Side-chain requirements for a nanobody against an SCP2 domain-containing protein

The site on this SCP2 domain-containing protein poses a mixed chemical problem: a binder must cover exposed hydrophobic side chains on helices while accommodating the polar groups and positive charges beside them. All structures and effects on binding described here come from computation, not measurement.

Target sequence: MTTKEVLMNLPKKVSPDAIEGVNTLFHFNLDGDDGENVTVGIKDGVAYSQEGLEGEPTCVVRAKSDNLMKILKGDMNPMMAVLTGKLKISNQGEMLKYAKLFGLM

Starting nanobody: ELQLVESGGGLVQAGGSLTVSCAASGRISSDDLLGWSRQAPGKERELVAVILNEGNINYADTVKGRFTISRDNAKNTLYLQMNSLKPEDTAMYYCAARLESDIEKTYWGQGTQVTVSG

In silico complex, binder last:
């Protein structure tokens, strides 16, 4: 599975009870300006993903695909990735909140 | 330009304790990510601990249970309390910051040497 495919499937992995009443929107940029973009959001407690950049993001995430894949697999801690620049984020608290929700921390 | 200066390193016997500190030249906010790394001779720099706040702390497996990271935002200071020190902990210890306002840069200090004899 590619990193993009994992992001596109994230909505299927969340517990509906854990996201009840949540509204958030993430933009993921994989591999820089010429790379791929995925939007992952929760709207009124319903999670979704789509290709490209949609809506107004609460958090923007930029990473190389391989690094983000390690984070999504639980092989790399997202806080450690941010400190070393392997994960660049615009809202560190929001990212960490949802990383915990997915069990990655 | 943010500057980070480490202090408190030194020589300590195996099994001993030591606290290293990092002073920041500018304001550090609760939204900024802070951490410690270390580099032993001939080895790559490795992350030791990272903190955003009391509920968001992560440690490398090699130091978990022995080291405690903390921060005092009012003093712009980061701490690493190191207990049960081993010769393998011998390294140059570096303070790091990733500011929310500048996601493209990690700021690093010049390091403080910790030597564990034993």
């Amino acid at each position: 599975m590619t990193t993009k495919e994992v992001l596109m499937n994230l909505p299927k992995k969340v517990s509906p009870d854990a996201i009840e009443g949540v509204n958030t929107l993430f933009h993921f940029n994989l591999d820089g300006d010429d790379g791929e973009n995925v939007t992952v959001g929760i709207k009124d407690g319903v999670a979704y993903s789509q290709e490209g950049l949609e809506g107004e993001p609460t958090c923007v995430v930029r990473a190389k695909s391989d690094n983000l894949m390690k984070i999504l697999k639980g092989d790399m801690n997202p806080m450690m990735a941010v400190l070393t620049g392997k994960l660049k984020i615009s809202n560190q608290g929001e990212m960490l909140k949802y990383a915990k929700l997915f069990g990655l921390m | 330009e943010l500057q980070l200066v480490e202090s408190g390193g030194g020589l300590v016997q195996a099994g001993g304790s030591l606290t290293v500190s990092c002073a920041a030249s500018g304001r550090i906010s609760s939204d900024d990510l802070l951490g410690w790394s270390r580099q032993a001779p001939g080895k790559e720099r490795e992350l030791v601990a990272v903190i955003l706040n009391e509920g968001n702390i992560n440690y490398a497996d090699t130091v978990k249970g022995r080291f405690t990271i903390s921060r005092d935002n009012a003093k712009n200071t980061l701490y690493l309390q190191m207990n049960s020190l081993k010769p393998e902990d011998t390294a140059m210890y570096y303070c790091a910051a990733r500011l929310e306002s500048d996601i493209e840069k990690t700021y690093w200090g010049q390091g403080t040497q910790v030597t564990v004899s034993g």

Numbering is sequential along each chain and follows no antibody scheme. Residues belong to the binder unless assigned to the target. Each trial modifies the reference, the best design so far, which is initially the starting nanobody.

Trial 1. A96L/R98I alters CDR3, where A96 rests on target L83, and R98 contacts target V82 and L83 and hydrogen-bonds to the V82 backbone. Predicted binding is greatly reduced. The variant cannot be placed reliably on the target, so crowding by leucine and loss of arginine's polar group are only possible explanations.

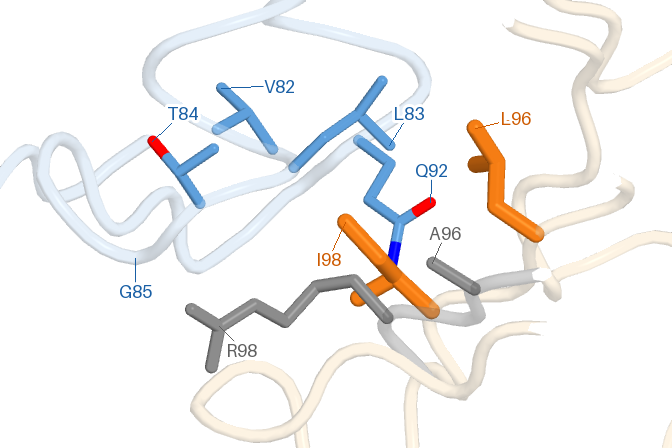
A96L/R98I near target V82, L83 and Q92, with old side chains in gray, new ones in orange and target residues in blue. Dashes in these pictures mark polar contacts in a single prediction; the text follows the consensus of the predictions, so the two can differ.

Trial 2. I103D/E104D replaces the CDR3 isoleucine lying against target I89 and the glutamate forming salt bridges with target R62 and K88. Predicted affinity is lower. D103 makes no lasting contact, D104 pairs only with target K88, and E100 loses its hydrogen bond to the target Q92 backbone. A short, charged side chain probably cannot replace isoleucine's packing, although neither substitution is isolated.

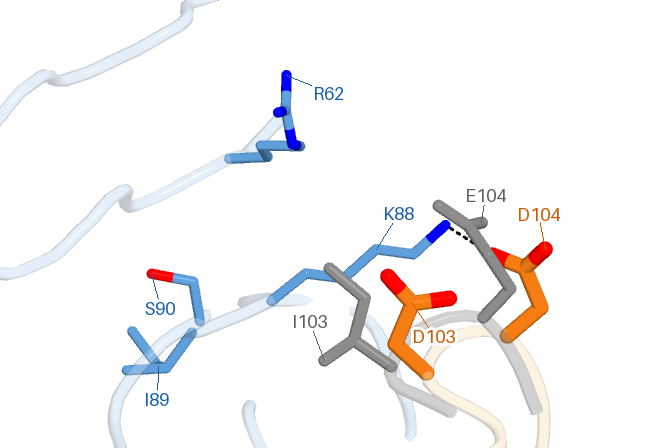
I103D/E104D beside target R62, K88, I89 and S90.

Trial 3. D32R/G35R/A97L/E100D spans CDR1 and CDR3. D32 grazes target Q92, G35 and A97 graze target L83, and E100 hydrogen-bonds to the target Q92 backbone. By the model, the variant is much less likely to bind. No dependable complex emerges; added bulk at 35 and 97 may disturb the interface or the nanobody's fold.

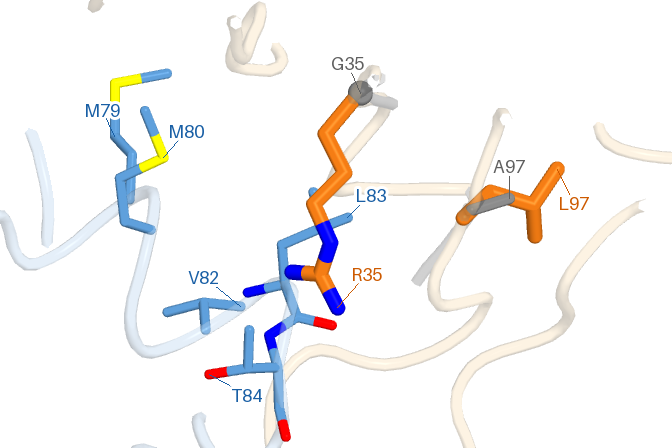
G35R and A97L near target M79, M80 and L83, with the variant laid onto the earlier design's pose.

Trial 4. R98K/E100N changes the residues that hydrogen-bond to the target backbone at V82 and Q92, respectively. Predicted binding is improved, and the variant becomes the reference. K98 still touches target V82 but gives up the hydrogen bond and the contact with target L83, against which T106 now packs. N100 keeps the bond to target Q92 and also lies against it. A compact, neutral amide may fit better there, though either substitution could be responsible.

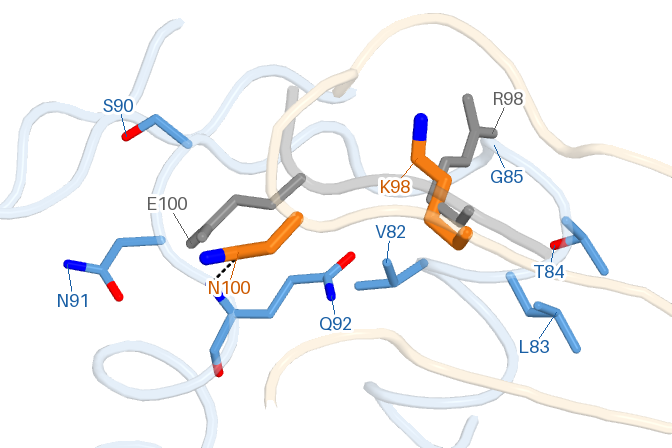
R98K/E100N with target V82, L83, N91 and Q92.

Trial 5. D31N/I57T/S101Y/E104D involves all three CDRs. The D31 backbone hydrogen-bonds to target Q92, I57 skims target M79, S101 has no stable partner, and E104 pairs with target R62 and K88. Predicted affinity is higher, and all four substitutions are carried forward. N31 adds packing on target G93, Y101 meets target N91, T57 stays peripheral, and D104 pairs with target K88 alone. K98 gains hydrogen bonds to target Q92 and the target I89 backbone, and N100 to the target G93 backbone, while N56 loses its bond to target K100. The added contacts plausibly outweigh the losses, but no single substitution can be credited.

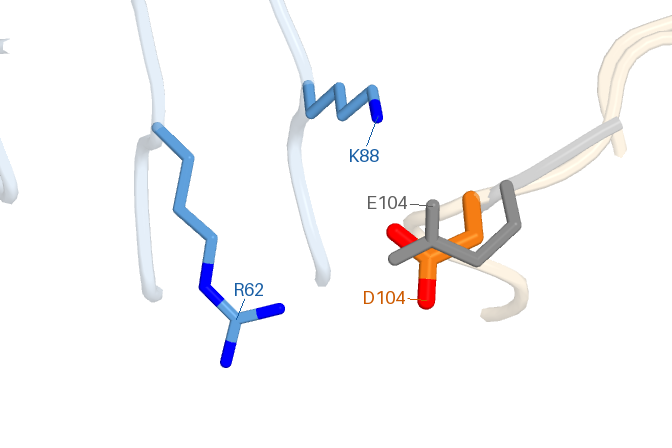
E104D beside target R62 and K88.

Trial 6. D32N/N100Q neutralizes a residue at the fringe of target Q92 and lengthens the amide bonded to the backbone of target Q92 and G93. Predicted binding is reduced. N32 remains marginal, while Q100 touches target Q92 without those bonds, and K98 loses its bonds to target I89 and Q92. The extra methylene probably puts the amide out of register.

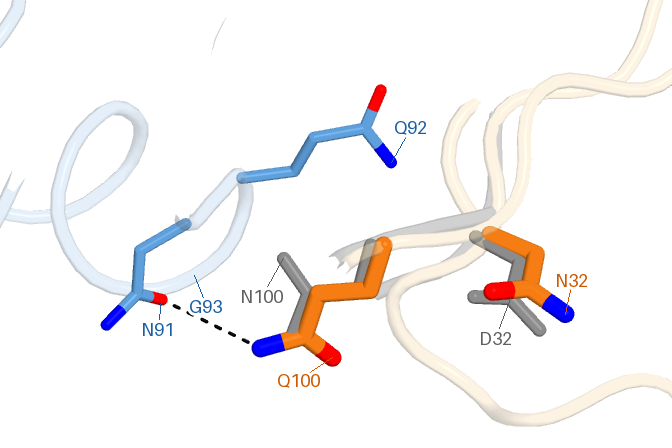
D32N/N100Q near target N91, Q92 and G93.

Trial 7. In N31L/K98V/L99S/I103K, the outgoing N31 contacts target Q92 and G93, K98 engages target V82, I89 and Q92, and L99 brushes target Q92. I103 by now covers target V60, R62, K88, I89 and S90. Predicted affinity is much lower. The nanobody shifts, L31 and S99 lack steady contacts, V98 scarcely reaches the target, and K103 retains only target S90. Lost hydrogen bonding at 98 and a positive charge near the target's basic residues may both contribute.

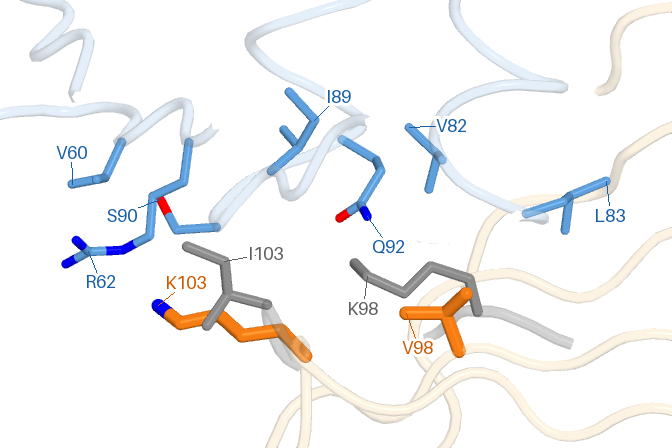
K98V and I103K among target R62, V82, I89, S90 and Q92.

Trial 8. K98F/I103W puts aromatic rings in place of the lysine bonded to target I89 and Q92 and the isoleucine covering the patch around target I89. The model makes binding far less likely. W103 covers the same residues, and D104 regains its salt bridge to target R62. However, F98 lies against target V82 and Q92 without lysine's hydrogen bonds, and N31 and N100 lose contacts with target G93. Packing apparently cannot replace this polar network.

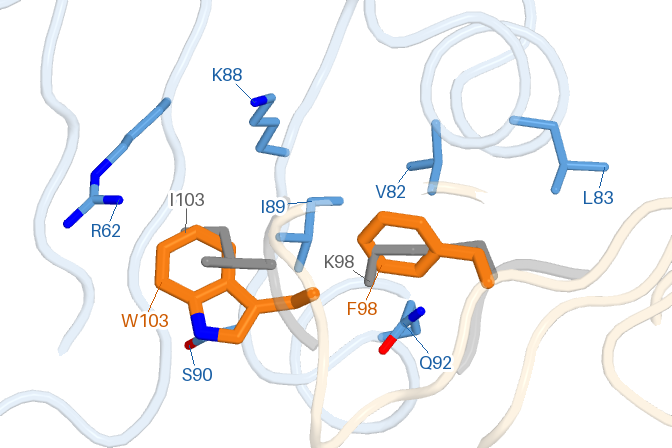
K98F/I103W with target R62, V82, K88, I89 and Q92.

Trial 9. D32H/G35W changes CDR1 residues that only lightly touch target Q92 and L83, respectively. Predicted binding is sharply reduced. There is no trustworthy placement to interpret, but, as in trial 3, position 35 may lack room for a large side chain. Both trials also replace D32, so the cause remains open.

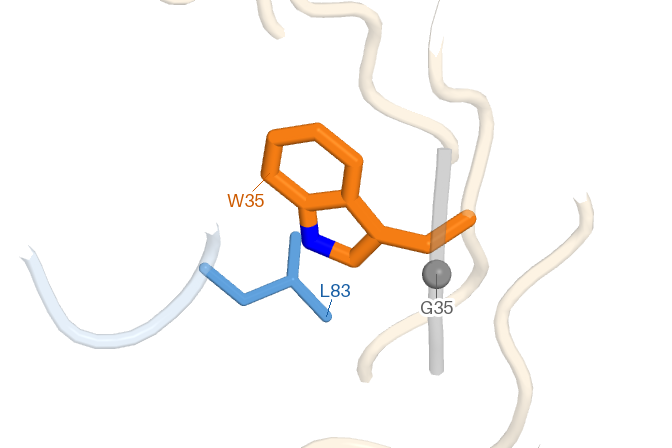
G35W beside target L83.

Trial 10. L52I/N58S alters CDR2, where L52 packs against target L96 and N58 against target N77. The variant is more likely to bind, by the model, and becomes the reference. I52 reaches target M79 as well as L96, and S58 hydrogen-bonds to target N77. Branching nearer the backbone may fit the hydrophobic surface better, and the hydroxyl may help at its polar rim.

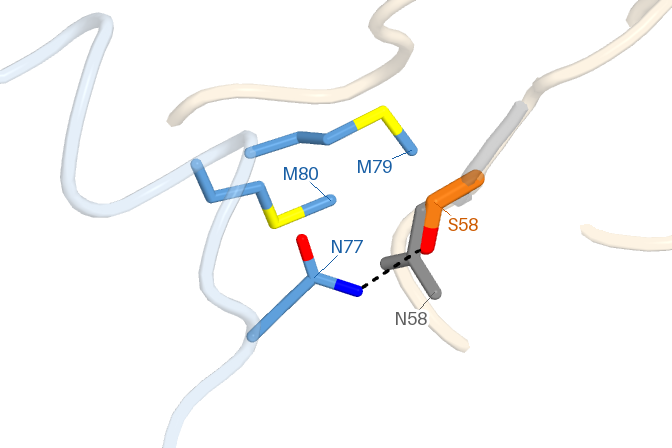
N58S near target N77, M79 and M80.

Trial 11. L33R/A97V replaces a leucine seated on target M79, V82 and L83 and an alanine at the edge of target L83. Predicted affinity is far lower, and no reliable binding mode is found. Burying arginine's charge against nonpolar side chains is a likely cost, although A97V may contribute.

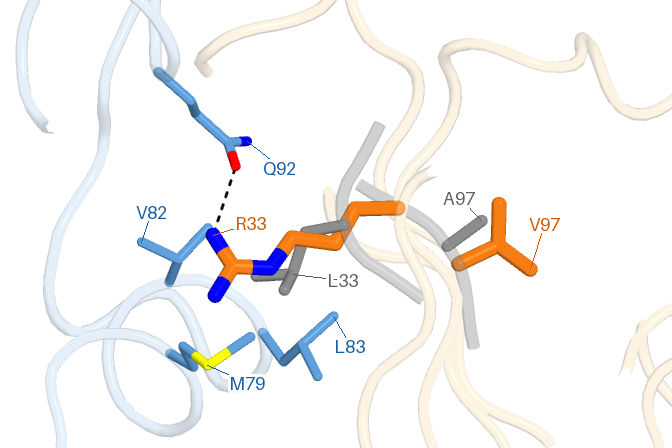
L33R/A97V with target M79, V82, L83 and Q92.

Trial 12. N56V/T57K changes CDR2 residues with glancing contacts, N56 to target M79, L96 and M105, and T57 to target M79. Predicted binding is essentially unchanged, and the reference is kept. V56 settles against target M79, while K57 remains peripheral. Extra packing at this margin seems to offer little net benefit.

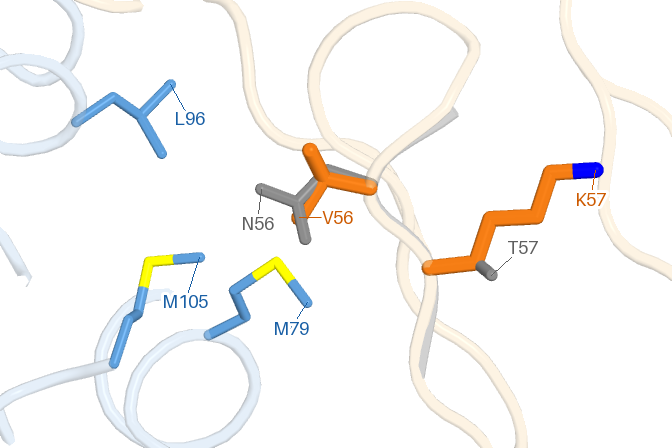
N56V/T57K near target M79, L96 and M105.

Trial 13. I52F/L99T exchanges the isoleucine on target M79 and L96 and a leucine that just reaches target Q92. Predicted binding is reduced. T99 stays marginal, while F52 leaves target M79 and lies against target Q92, G93 and L96. N31 loses its contacts there, and K98 its bond to target I89, suggesting that the ring intrudes on the neighboring polar network.

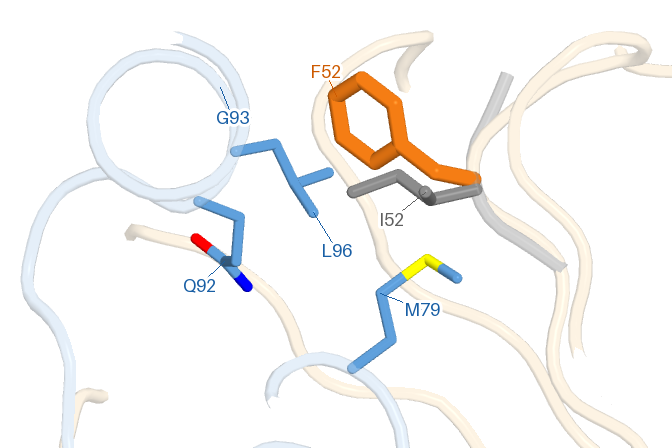
I52F among target M79, Q92, G93 and L96.

Trial 14. Y101R/I103A replaces the tyrosine on target N91 and the isoleucine spanning target V60, R62 and K88 through S90. Predicted affinity is lower. R101 still meets target N91, but A103 reaches only target K88 and I89, and K98 loses hydrogen bonds to target I89 and Q92. Isoleucine's bulk may both cover the surface and hold CDR3 in position.

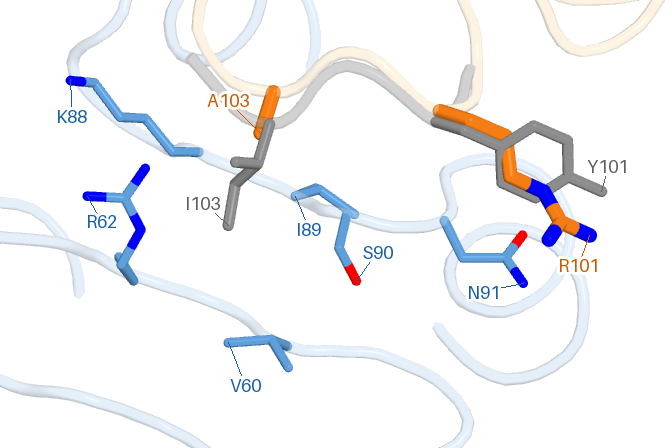
Y101R/I103A with target V60, R62, K88, I89 and N91.

Trial 15. L33F/T57N enlarges the leucine on target M79, V82 and L83 and changes a threonine that hardly meets target M79. By the model, binding is much less likely. N57 remains peripheral, whereas F33 trades target L83 for Q92 and L96. V50 loses its packing on target M80, and K98 loses bonds to target I89 and Q92. Position 33 appears to need leucine's shape as well as its hydrophobicity.

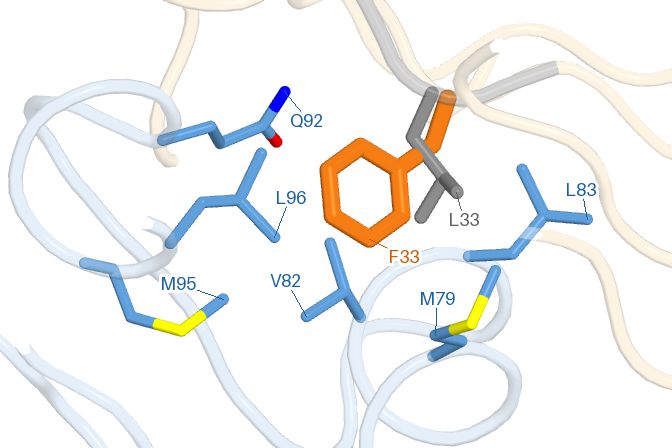
L33F among target M79, V82, L83, Q92 and L96.

Trial 16. N100D/I103A puts an acid in place of the amide bonded to the backbone of target Q92 and G93, and trims the isoleucine on the patch around target I89. The reduction in predicted binding is large. The contact losses of trial 14 recur, and D100 also lacks the bond to target G93 and the backbone-to-backbone bond with target Q92. Since I103A is shared, the steeper decline suggests that aspartate, whose charged side chain cannot donate a hydrogen bond, suits position 100 poorly.

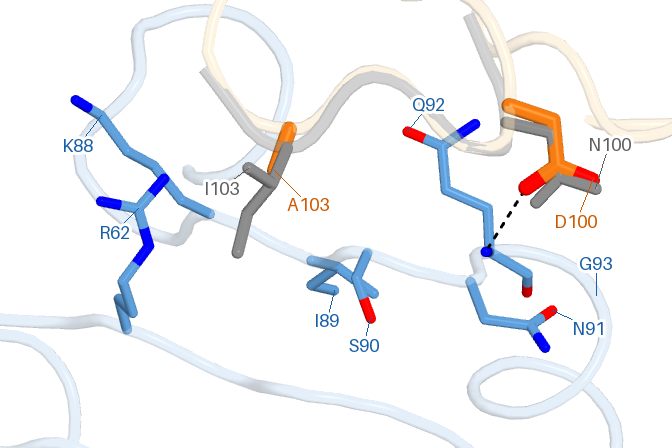
N100D/I103A beside target K88, I89, Q92 and G93.

Trial 17. E54S/I103S changes a CDR2 glutamate with no persistent target contact and the isoleucine covering target V60, R62 and K88 through S90. The variant has lower predicted affinity. S54 likewise finds no partner, S103 touches only target K88 and I89, and K98 again loses bonds to target I89 and Q92. The resemblance to I103A points to insufficient bulk at 103.

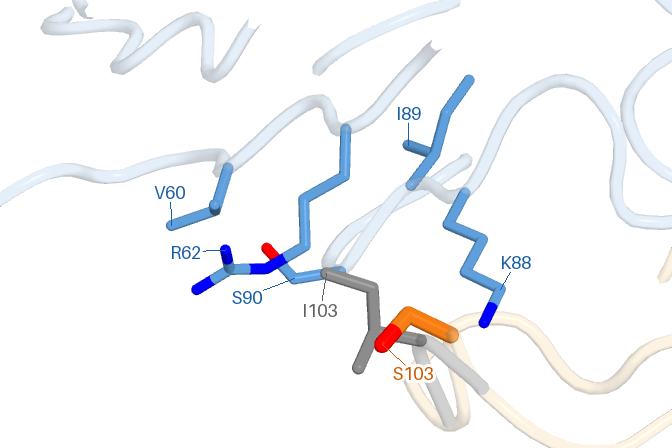
I103S with target V60, R62, K88, I89 and S90.

The best design is the reference established in trial 10, which carries D31N/L52I/I57T/N58S/R98K/E100N/S101Y/E104D. Its predicted binding is greatly improved over the start, and its interface is modelled with confidence.

Final nanobody: ELQLVESGGGLVQAGGSLTVSCAASGRISSNDLLGWSRQAPGKERELVAVIINEGNTSYADTVKGRFTISRDNAKNTLYLQMNSLKPEDTAMYYCAAKLNYDIDKTYWGQGTQVTVSG

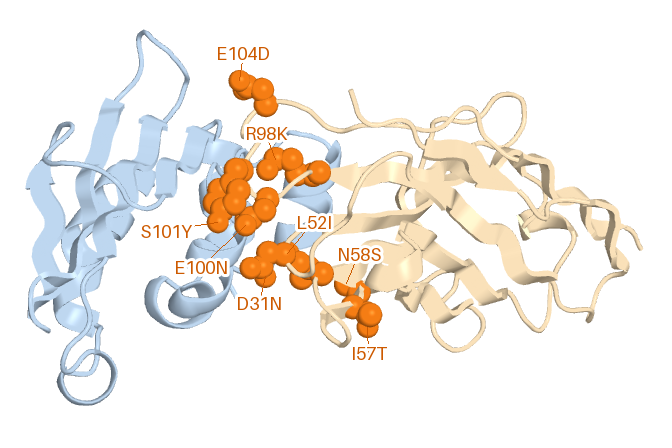
The final complex, with the target in pale blue, the binder in pale orange and side chains that differ from the start as orange spheres.

The predictions favor closely fitted aliphatic side chains over target M79, M80, V82, L83 and L96, supplied by the binder's L33, L47, V50, I52 and A96. Beside this surface they favor polar groups of the right reach: lysine at 98 for target Q92 and the target I89 backbone, and asparagine at 100 for the backbone of target Q92 and G93. A medium-sized, branched hydrophobic residue at 103 covers the adjoining patch. At the rim, N31 meets target Q92 and G93, the S58 hydroxyl suits target N77, the Y101 ring rests on target N91, an acid at 104 pairs with target K88, and T106 bonds to the target L83 backbone.

The predictions disfavor charge at 33 or 103, aromatic rings at 33 or 52, bulk at 35, nonpolar residues at 98, a longer amide or an acid at 100, and small residues at 103, while positions 56 and 57 appear more tolerant. Because every trial combines substitutions, these preferences are inferences, firmest where the same pattern recurs.